The target was dihydrofolate reductase from unclassified Caudoviricetes.

Target sequence: MRLVVAVSRNDVIGTELNGRHIIPWSLPSDMTRFARLTNGHTMICGRRTYESLPSSFDLGNRDIIVMTRQGRMKSSDPRIRYANSRTDVMEMIQGEEDRTAVIGGSEVYAQFVDDCDEVCITFVQVEVEYGTAYFPSKFLKSNGWTPMLTHIERHVDDEYDTVFQHYKRSS

Starting nanobody, numbered sequentially along the chain: QVQLQESGGGLVQAGGSLRLSCVASGRTDDIYFMVWFRQAPGKERKFVAAISGSGTMYAESVKGRFTISRDNAKNTVHLQMNSLKPEDTAVYYCHSGGYFFSPHYWGKGTQVTVSS

The two are predicted to dock like this:
Amino acid sequence: MRLVVAVSRNDVIGTELNGRHIIPWSLPSDMTRFARLTNGHTMICGRRTYESLPSSFDLGNRDIIVMTRQGRMKSSDPRIRYANSRTDVMEMIQGEEDRTAVIGGSEVYAQFVDDCDEVCITFVQVEVEYGTAYFPSKFLKSNGWTPMLTHIERHVDDEYDTVFQHYKRSS
Amino acid sequence: QVQLQESGGGLVQAGGSLRLSCVASGRTDDIYFMVWFRQAPGKERKFVAAISGSGTMYAESVKGRFTISRDNAKNTVHLQMNSLKPEDTAVYYCHSGGYFFSPHYWGKGTQVTVSS
Repeated sequence: MRLVVAVSRNDVIGTELNGRHIIPWSLPSDMTRFARLTNGHTMICGRRTYESLPSSFDLGNRDIIVMTRQGRMKSSDPRIRYANSRTDVMEMIQGEEDRTAVIGGSEVYAQFVDDCDEVCITFVQVEVEYGTAYFPSKFLKSNGWTPMLTHIERHVDDEYDTVFQHYKRSS
Repeated sequence: QVQLQESGGGLVQAGGSLRLSCVASGRTDDIYFMVWFRQAPGKERKFVAAISGSGTMYAESVKGRFTISRDNAKNTVHLQMNSLKPEDTAVYYCHSGGYFFSPHYWGKGTQVTVSS
């Protein structure tokens, strides 16, 4: 499985305030990279992350599994499925793990990080003082994780510069 | 297509007060989150306060002195700044965001200068 995440210098991935999950940056370059990294994949996310997607968001050739306690929800779009546990997700994606991407939030990352052999991480060059959701990235410096690619991005329309890293470990 | 307009900056003596306003116009339906930042000369832009609905957050350096509030009738957010210090001298920016992958908007800033 592939994990896709953007973090601040202080490991913030988002802010939850008054029941809403908010992304504390706007990075068109990271949006383009996200689309490339998730192309042809089944995405796994939490309900709050799913609800933060714009209504105009086009799945394209992607599926999404939304983790929710009620797991029995149905969608008119067959690309959208619901699950209530890690076990349910792992059964749904059996044999397709290589085309599955974990996209957040913090609780979903924590549940699936040990099932991932790739981490695609964007380090946003800002410290976010009002963060409430985190992805602790320091484990990537431990044994077993190898940085395969590092890319510095300075895009005119990005709010902040970014450093992208692609980590792999032996499967 | 959102425009943010700050007002209420100026010169004030230490211990004084100012009230900043940020008016949002255009397609404001998707604005969930309004943030005040400030930037002193030669320094990074720093968080001051945020509001989403009735929920608020403050930087430690301004807690108890600054109050963020929202005008229910308008797309206007206020920053009441009391007990101002020379360290509060900065350009104050209003910022809005919303959806995952949505555009964020910045105002042009308003200068606050606190003399000792």

All structures and effects on binding were computed, and none was measured by experiment.

## Round 1: positions 98 and 104

The binder's CDR3 received G to A at position 98 and H to W at position 104. G98 had grazed target residues H21 to I23, while H104 had hydrogen-bonded to the target's I23 backbone and lain against P24, W25, S26 and E159. The predicted effect was much weaker binding. No reliable pose emerged, possibly because one of the larger side chains crowded the loop.

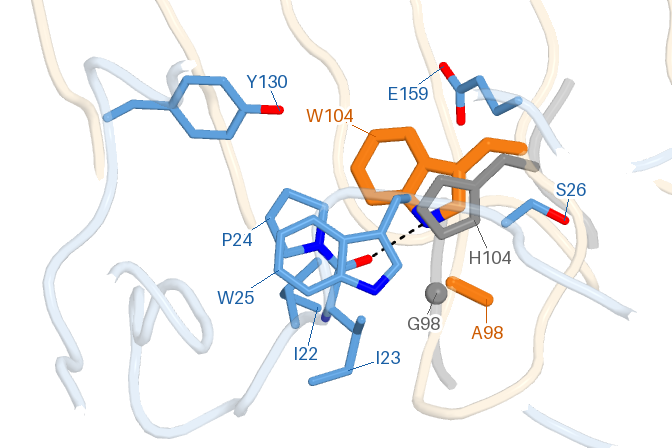
H to W at 104 and G to A at 98 near target I23 to S26, with old side chains gray, new ones orange and target residues blue. These views use one predicted model apiece and draw its polar contacts as dashes; the discussion ignores those that don't recur across predictions.

## Round 2: positions 52, 54, 55 and 98

The starting design next received S to D at position 52, S to G at 54, G to R at 55 and G to Q at 98. Binder S52 had contacted target L17 and N18, and the others had barely reached the target. The predicted effect was highly unfavorable. Without a dependable pose the cause was unclear, although both variants so far had replaced G98.

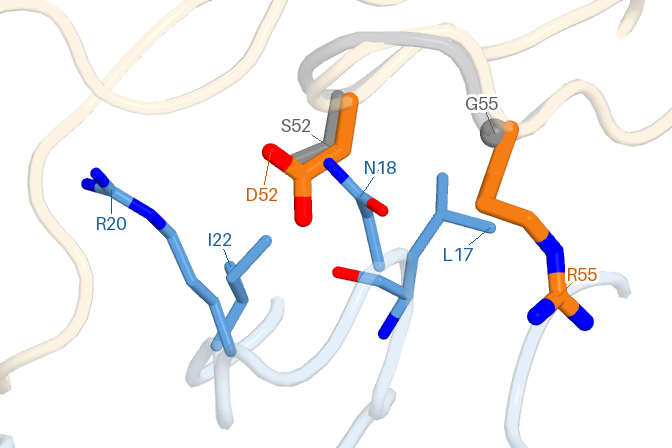
S to D at 52 and G to R at 55, overlaid on the earlier pose near target L17, N18, R20 and I22.

## Round 3: position 101

The mutation was F to S at position 101, whose ring had rested against target M31, F34 and F57. Computation judged it severely detrimental, and the binder could not be placed reliably. A small polar serine probably left this hydrophobic pocket unfilled.

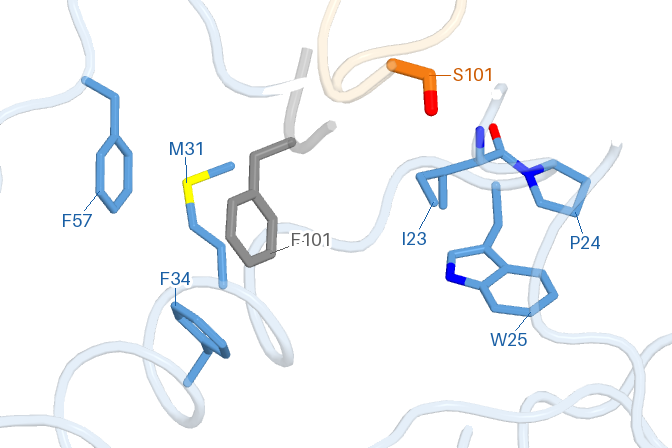
F to S at 101, overlaid on the earlier pose near target M31, F34 and F57.

## Round 4: positions 99 and 101

Y to K at position 99, which had touched target S52, accompanied F to W at position 101, in the pocket just described. Bearing both, the binder was predicted to bind far more strongly, and it became the working design. K99 hydrogen-bonded to the target's E51 backbone and lay along S52, L53 and P54. W101 kept the phenylalanine's partners and added target L53 and P54. Fuller packing plausibly helped, but the two contributions could not be separated.

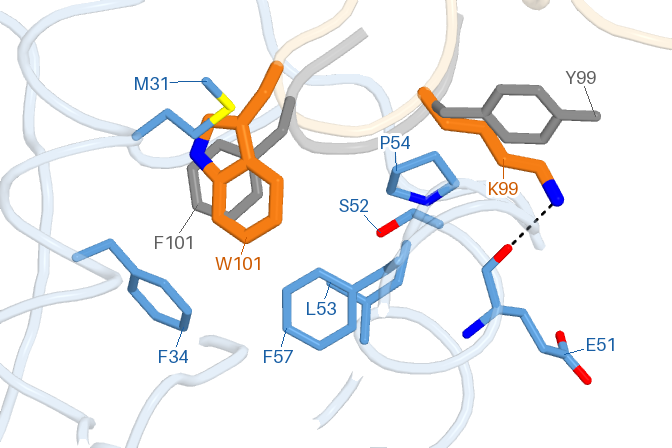
F to W at 101 and Y to K at 99 near target M31, F34, E51 to P54 and F57.

## Round 5: positions 32 and 55

Y to R at position 32 in CDR1 was paired with G to H at position 55 in CDR2. Y32 had packed against target R20 and formed a backbone hydrogen bond with it, while G55 had skimmed target L17 and N18. Modelling predicted much looser binding. R32 brought a like charge near target R20, and H55 contacted target L17 and N18, while binder S52 and S54 lost hydrogen bonds. CDR2 may have been disturbed, but neither mutation could be singled out.

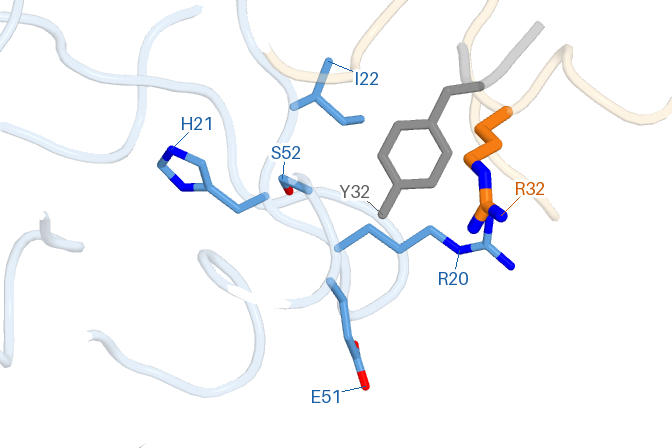
Y to R at 32 near target R20, H21 and I22.

## Round 6: positions 53 and 57

The mutations were G to A at position 53, which had brushed target R20, and M to E at position 57, which had packed against target T15, L17 and Y130. Binding was expected to weaken sharply, and no credible pose was found. A carboxylate may have suited this largely nonpolar patch poorly, or the turn may have needed glycine.

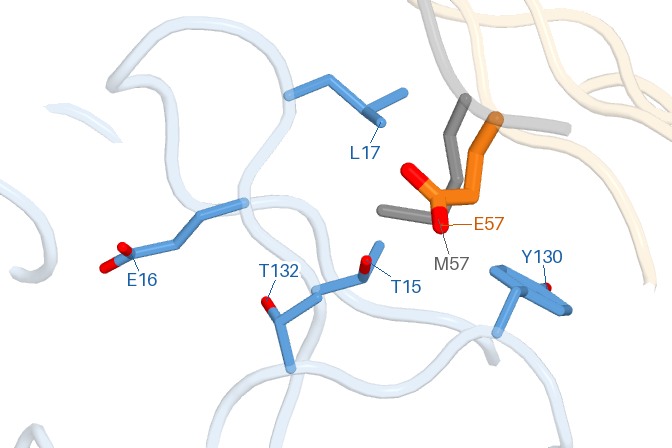
M to E at 57 near target T15, L17 and Y130.

## Round 7: positions 32, 52, 57 and 100

This round combined Y to E at position 32, S to Y at 52, M to D at 57 and F to G at 100. The first three had engaged the target's T15, L17, R20 and Y130 between them, and F100 had covered target I23, T49, S52 and L53. The computed result was far weaker binding, with no settled pose. Removing the ring at 100 and again placing an acid at 57 were both plausible causes.

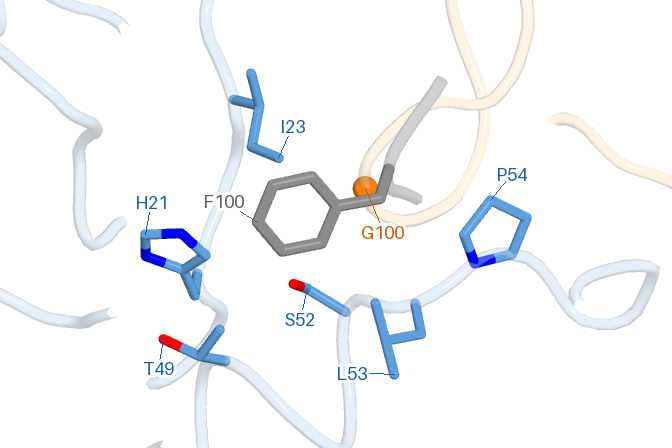
F to G at 100 near target I23, T49, S52 and L53.

## Round 8: positions 35 and 53

V to I at position 35, which had touched target Y130, came with G to Y at position 53, at the edge of target R20. The computed effect was strongly unfavorable, and the pose was uncertain. Either larger residue may have lacked room.

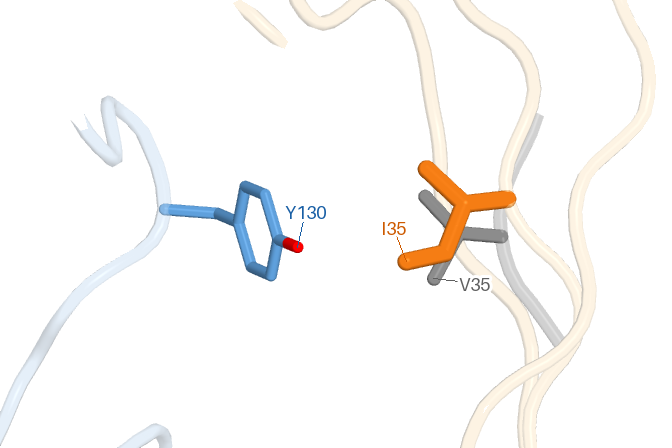
V to I at 35 beside target Y130.

## Round 9: position 101

The mutation was W to M at position 101, where the indole had contacted target M31, F34, L53, P54 and F57. The predicted verdict was detrimental. M101 retained only target M31 and F57, and binder K99 lost its hydrogen bond. Hydrophobicity alone therefore seemed insufficient, and the pocket appeared to favor a broad ring.

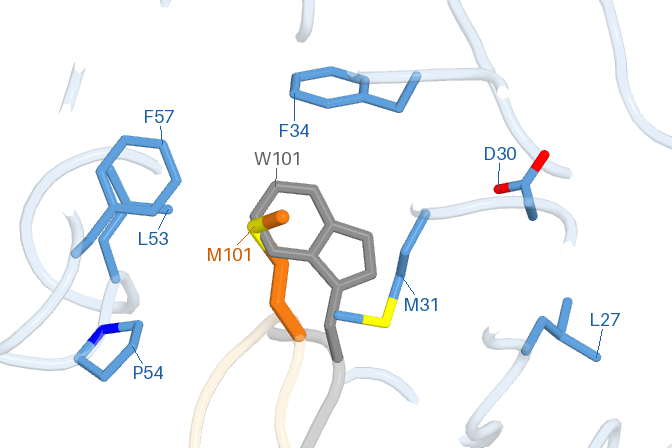
W to M at 101 near target M31, F34, L53, P54 and F57.

## Round 10: position 50

A to Q at position 50 replaced a CDR2 residue that had only just reached target L17. With it, the binder was predicted to bind far less strongly. No trustworthy pose remained, perhaps because a polar amide was buried beside the leucine without hydrogen-bond partners.

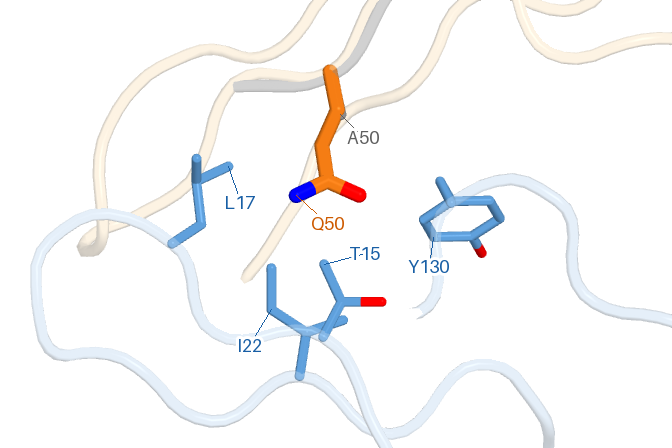
A to Q at 50, overlaid on the earlier pose near target L17 and Y130.

## Round 11: positions 32, 57, 99 and 101

The mutations were Y to P at position 32, M to L at 57, K to D at 99 and W to Q at 101. The old residues had met, respectively, the target's R20, the L17 and Y130 patch, E51 to P54, and the hydrophobic pocket. Modelling predicted much looser binding and gave no convincing pose. Polar Q101 was a likely contributor, given round 3, though the other mutations may also have mattered.

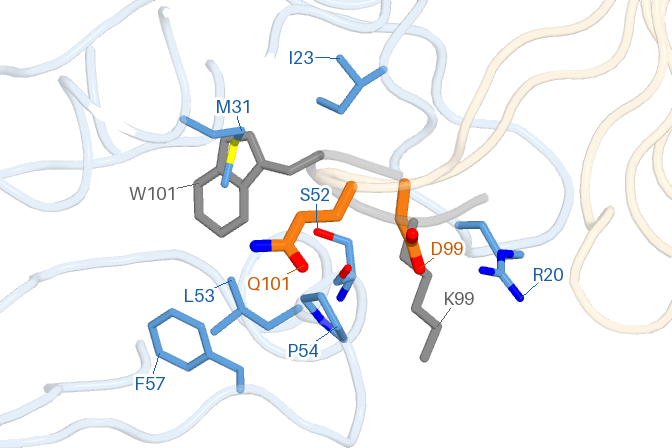
W to Q at 101 and K to D at 99 near target M31, S52 to P54 and F57.

## Round 12: position 100

F to M at position 100 replaced a ring that had packed against target I23, T49, S52 and L53. Binding was expected to improve, and M100 joined K99 and W101 in the working design. It kept these contacts except T49, along with the backbone hydrogen bond to target S52. The contacts did not explain the gain, although a flexible chain may have fitted more easily.

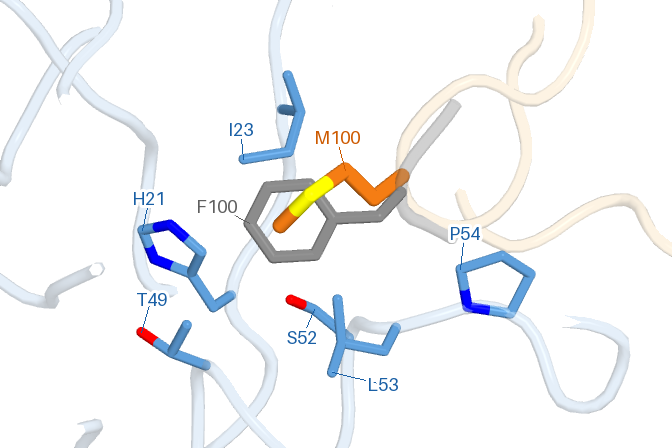
F to M at 100 near target I23, T49, S52 and L53.

## Round 13: positions 32, 50, 54 and 104

This round introduced Y to R at position 32, A to I at 50, S to D at 54 and H to Y at 104. On the target, Y32 had touched R20 and I22, A50 had grazed L17, S54 had hydrogen-bonded to N18, and H104 had contacted P24 to S26 and E159. The predicted effect was stronger binding, and all four were carried forward.

I50 packed against target L17 and Y130, Y104 hydrogen-bonded to the target's I23 and W25 backbone, and binder H95 gained a hydrogen bond to target E159. These additions may have outweighed D54's lost hydrogen bond and R32's like charge near target R20, but none was tested alone.

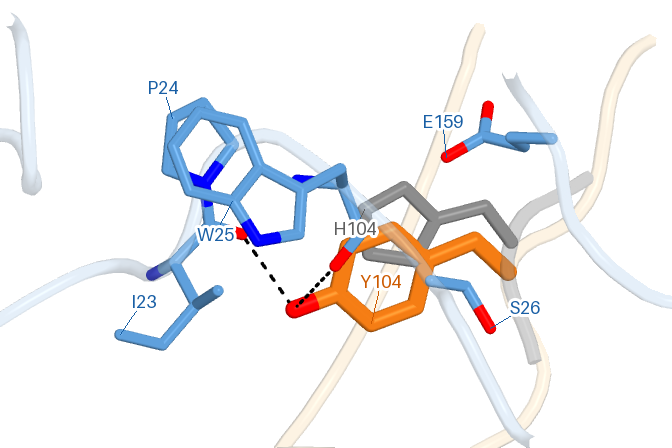
H to Y at 104 near target I23 to S26 and E159.

## Round 14: positions 52 and 101

S to E at position 52 accompanied W to F at position 101. Binder S52 had contacted target L17 and R20, and W101 had filled its pocket, now also hydrogen-bonding to target D30. The predicted effect was roughly neutral, so the working design stood. E52 formed a salt bridge with target R20, while F101 touched only target M31, F34 and L53. The gain and loss may have cancelled.

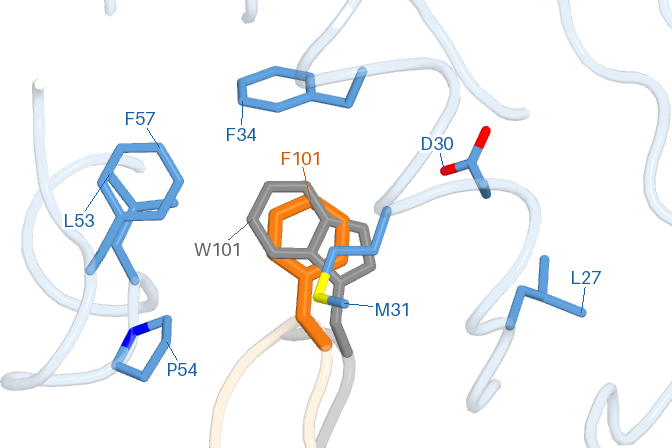
W to F at 101 near target D30, M31, F34, L53, P54 and F57.

## Round 15: positions 53 and 104

G to R at position 53, which had skimmed target N18 and R20, came with Y to F at position 104, which had bonded to the target backbone. Computation rated the pair detrimental. R53 found no stable partner, and F104 lay against target P24 to S26 without hydrogen bonds. The missing hydroxyl or the lost glycine could have been responsible.

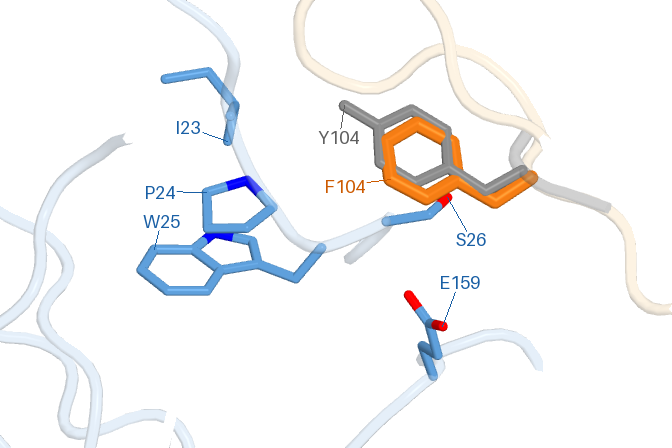
Y to F at 104 near target I23 to S26.

## Round 16: positions 52 and 100

The mutations were S to Y at position 52, which had contacted target L17 and R20, and M to L at position 100, which had contacted target I23, S52 and L53. Predicted binding strength was essentially unchanged, and neither was kept. Y52 packed against target R20 and I22, possibly compensating for L100, which retained only target I23.

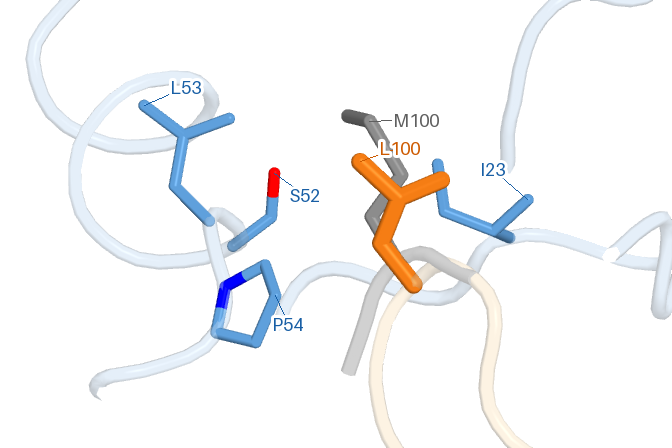
M to L at 100 near target I23, S52 and L53.

## Final design and target preferences

The best design came from round 13 and carried R32, I50, D54, K99, M100, W101 and Y104. Its modelled interface was confident, and it was predicted to bind far better than the starting nanobody.

Final sequence: QVQLQESGGGLVQAGGSLRLSCVASGRTDDIRFMVWFRQAPGKERKFVAIISGDGTMYAESVKGRFTISRDNAKNTVHLQMNSLKPEDTAVYYCHSGGKMWSPYYWGKGTQVTVSS

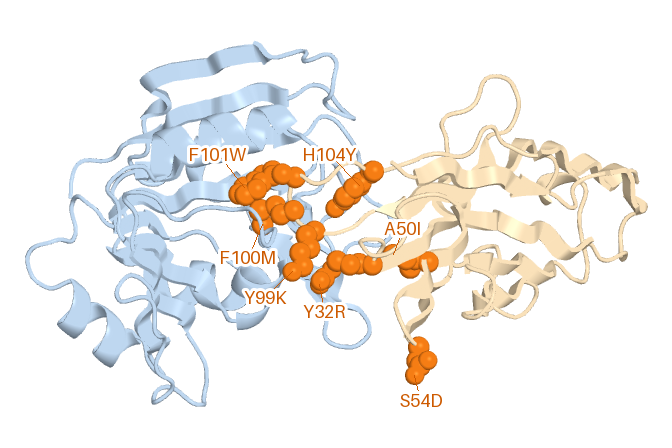
The final complex, with the target pale blue, the binder pale orange and side chains differing from the start as orange spheres.

The predictions favored a large aromatic residue at binder position 101, preferably W, in the pocket around target M31, F34 and F57, and M at 100 against target I23 and L53. With less certain individual credit, they favored K99 along target S52 to P54, Y104 bonding to the target backbone, and nonpolar I50 and M57 near target Y130. Binder F37 and F47 also covered Y130, while H95 and W106 bonded to target E159.

Binder position 52 appeared tolerant of E or Y. The clearest things to avoid were S or M at 101 and Q at 50. Acids at 57 and replacements of G53, G55 or G98 occurred only in variants predicted to bind worse, though always alongside other mutations.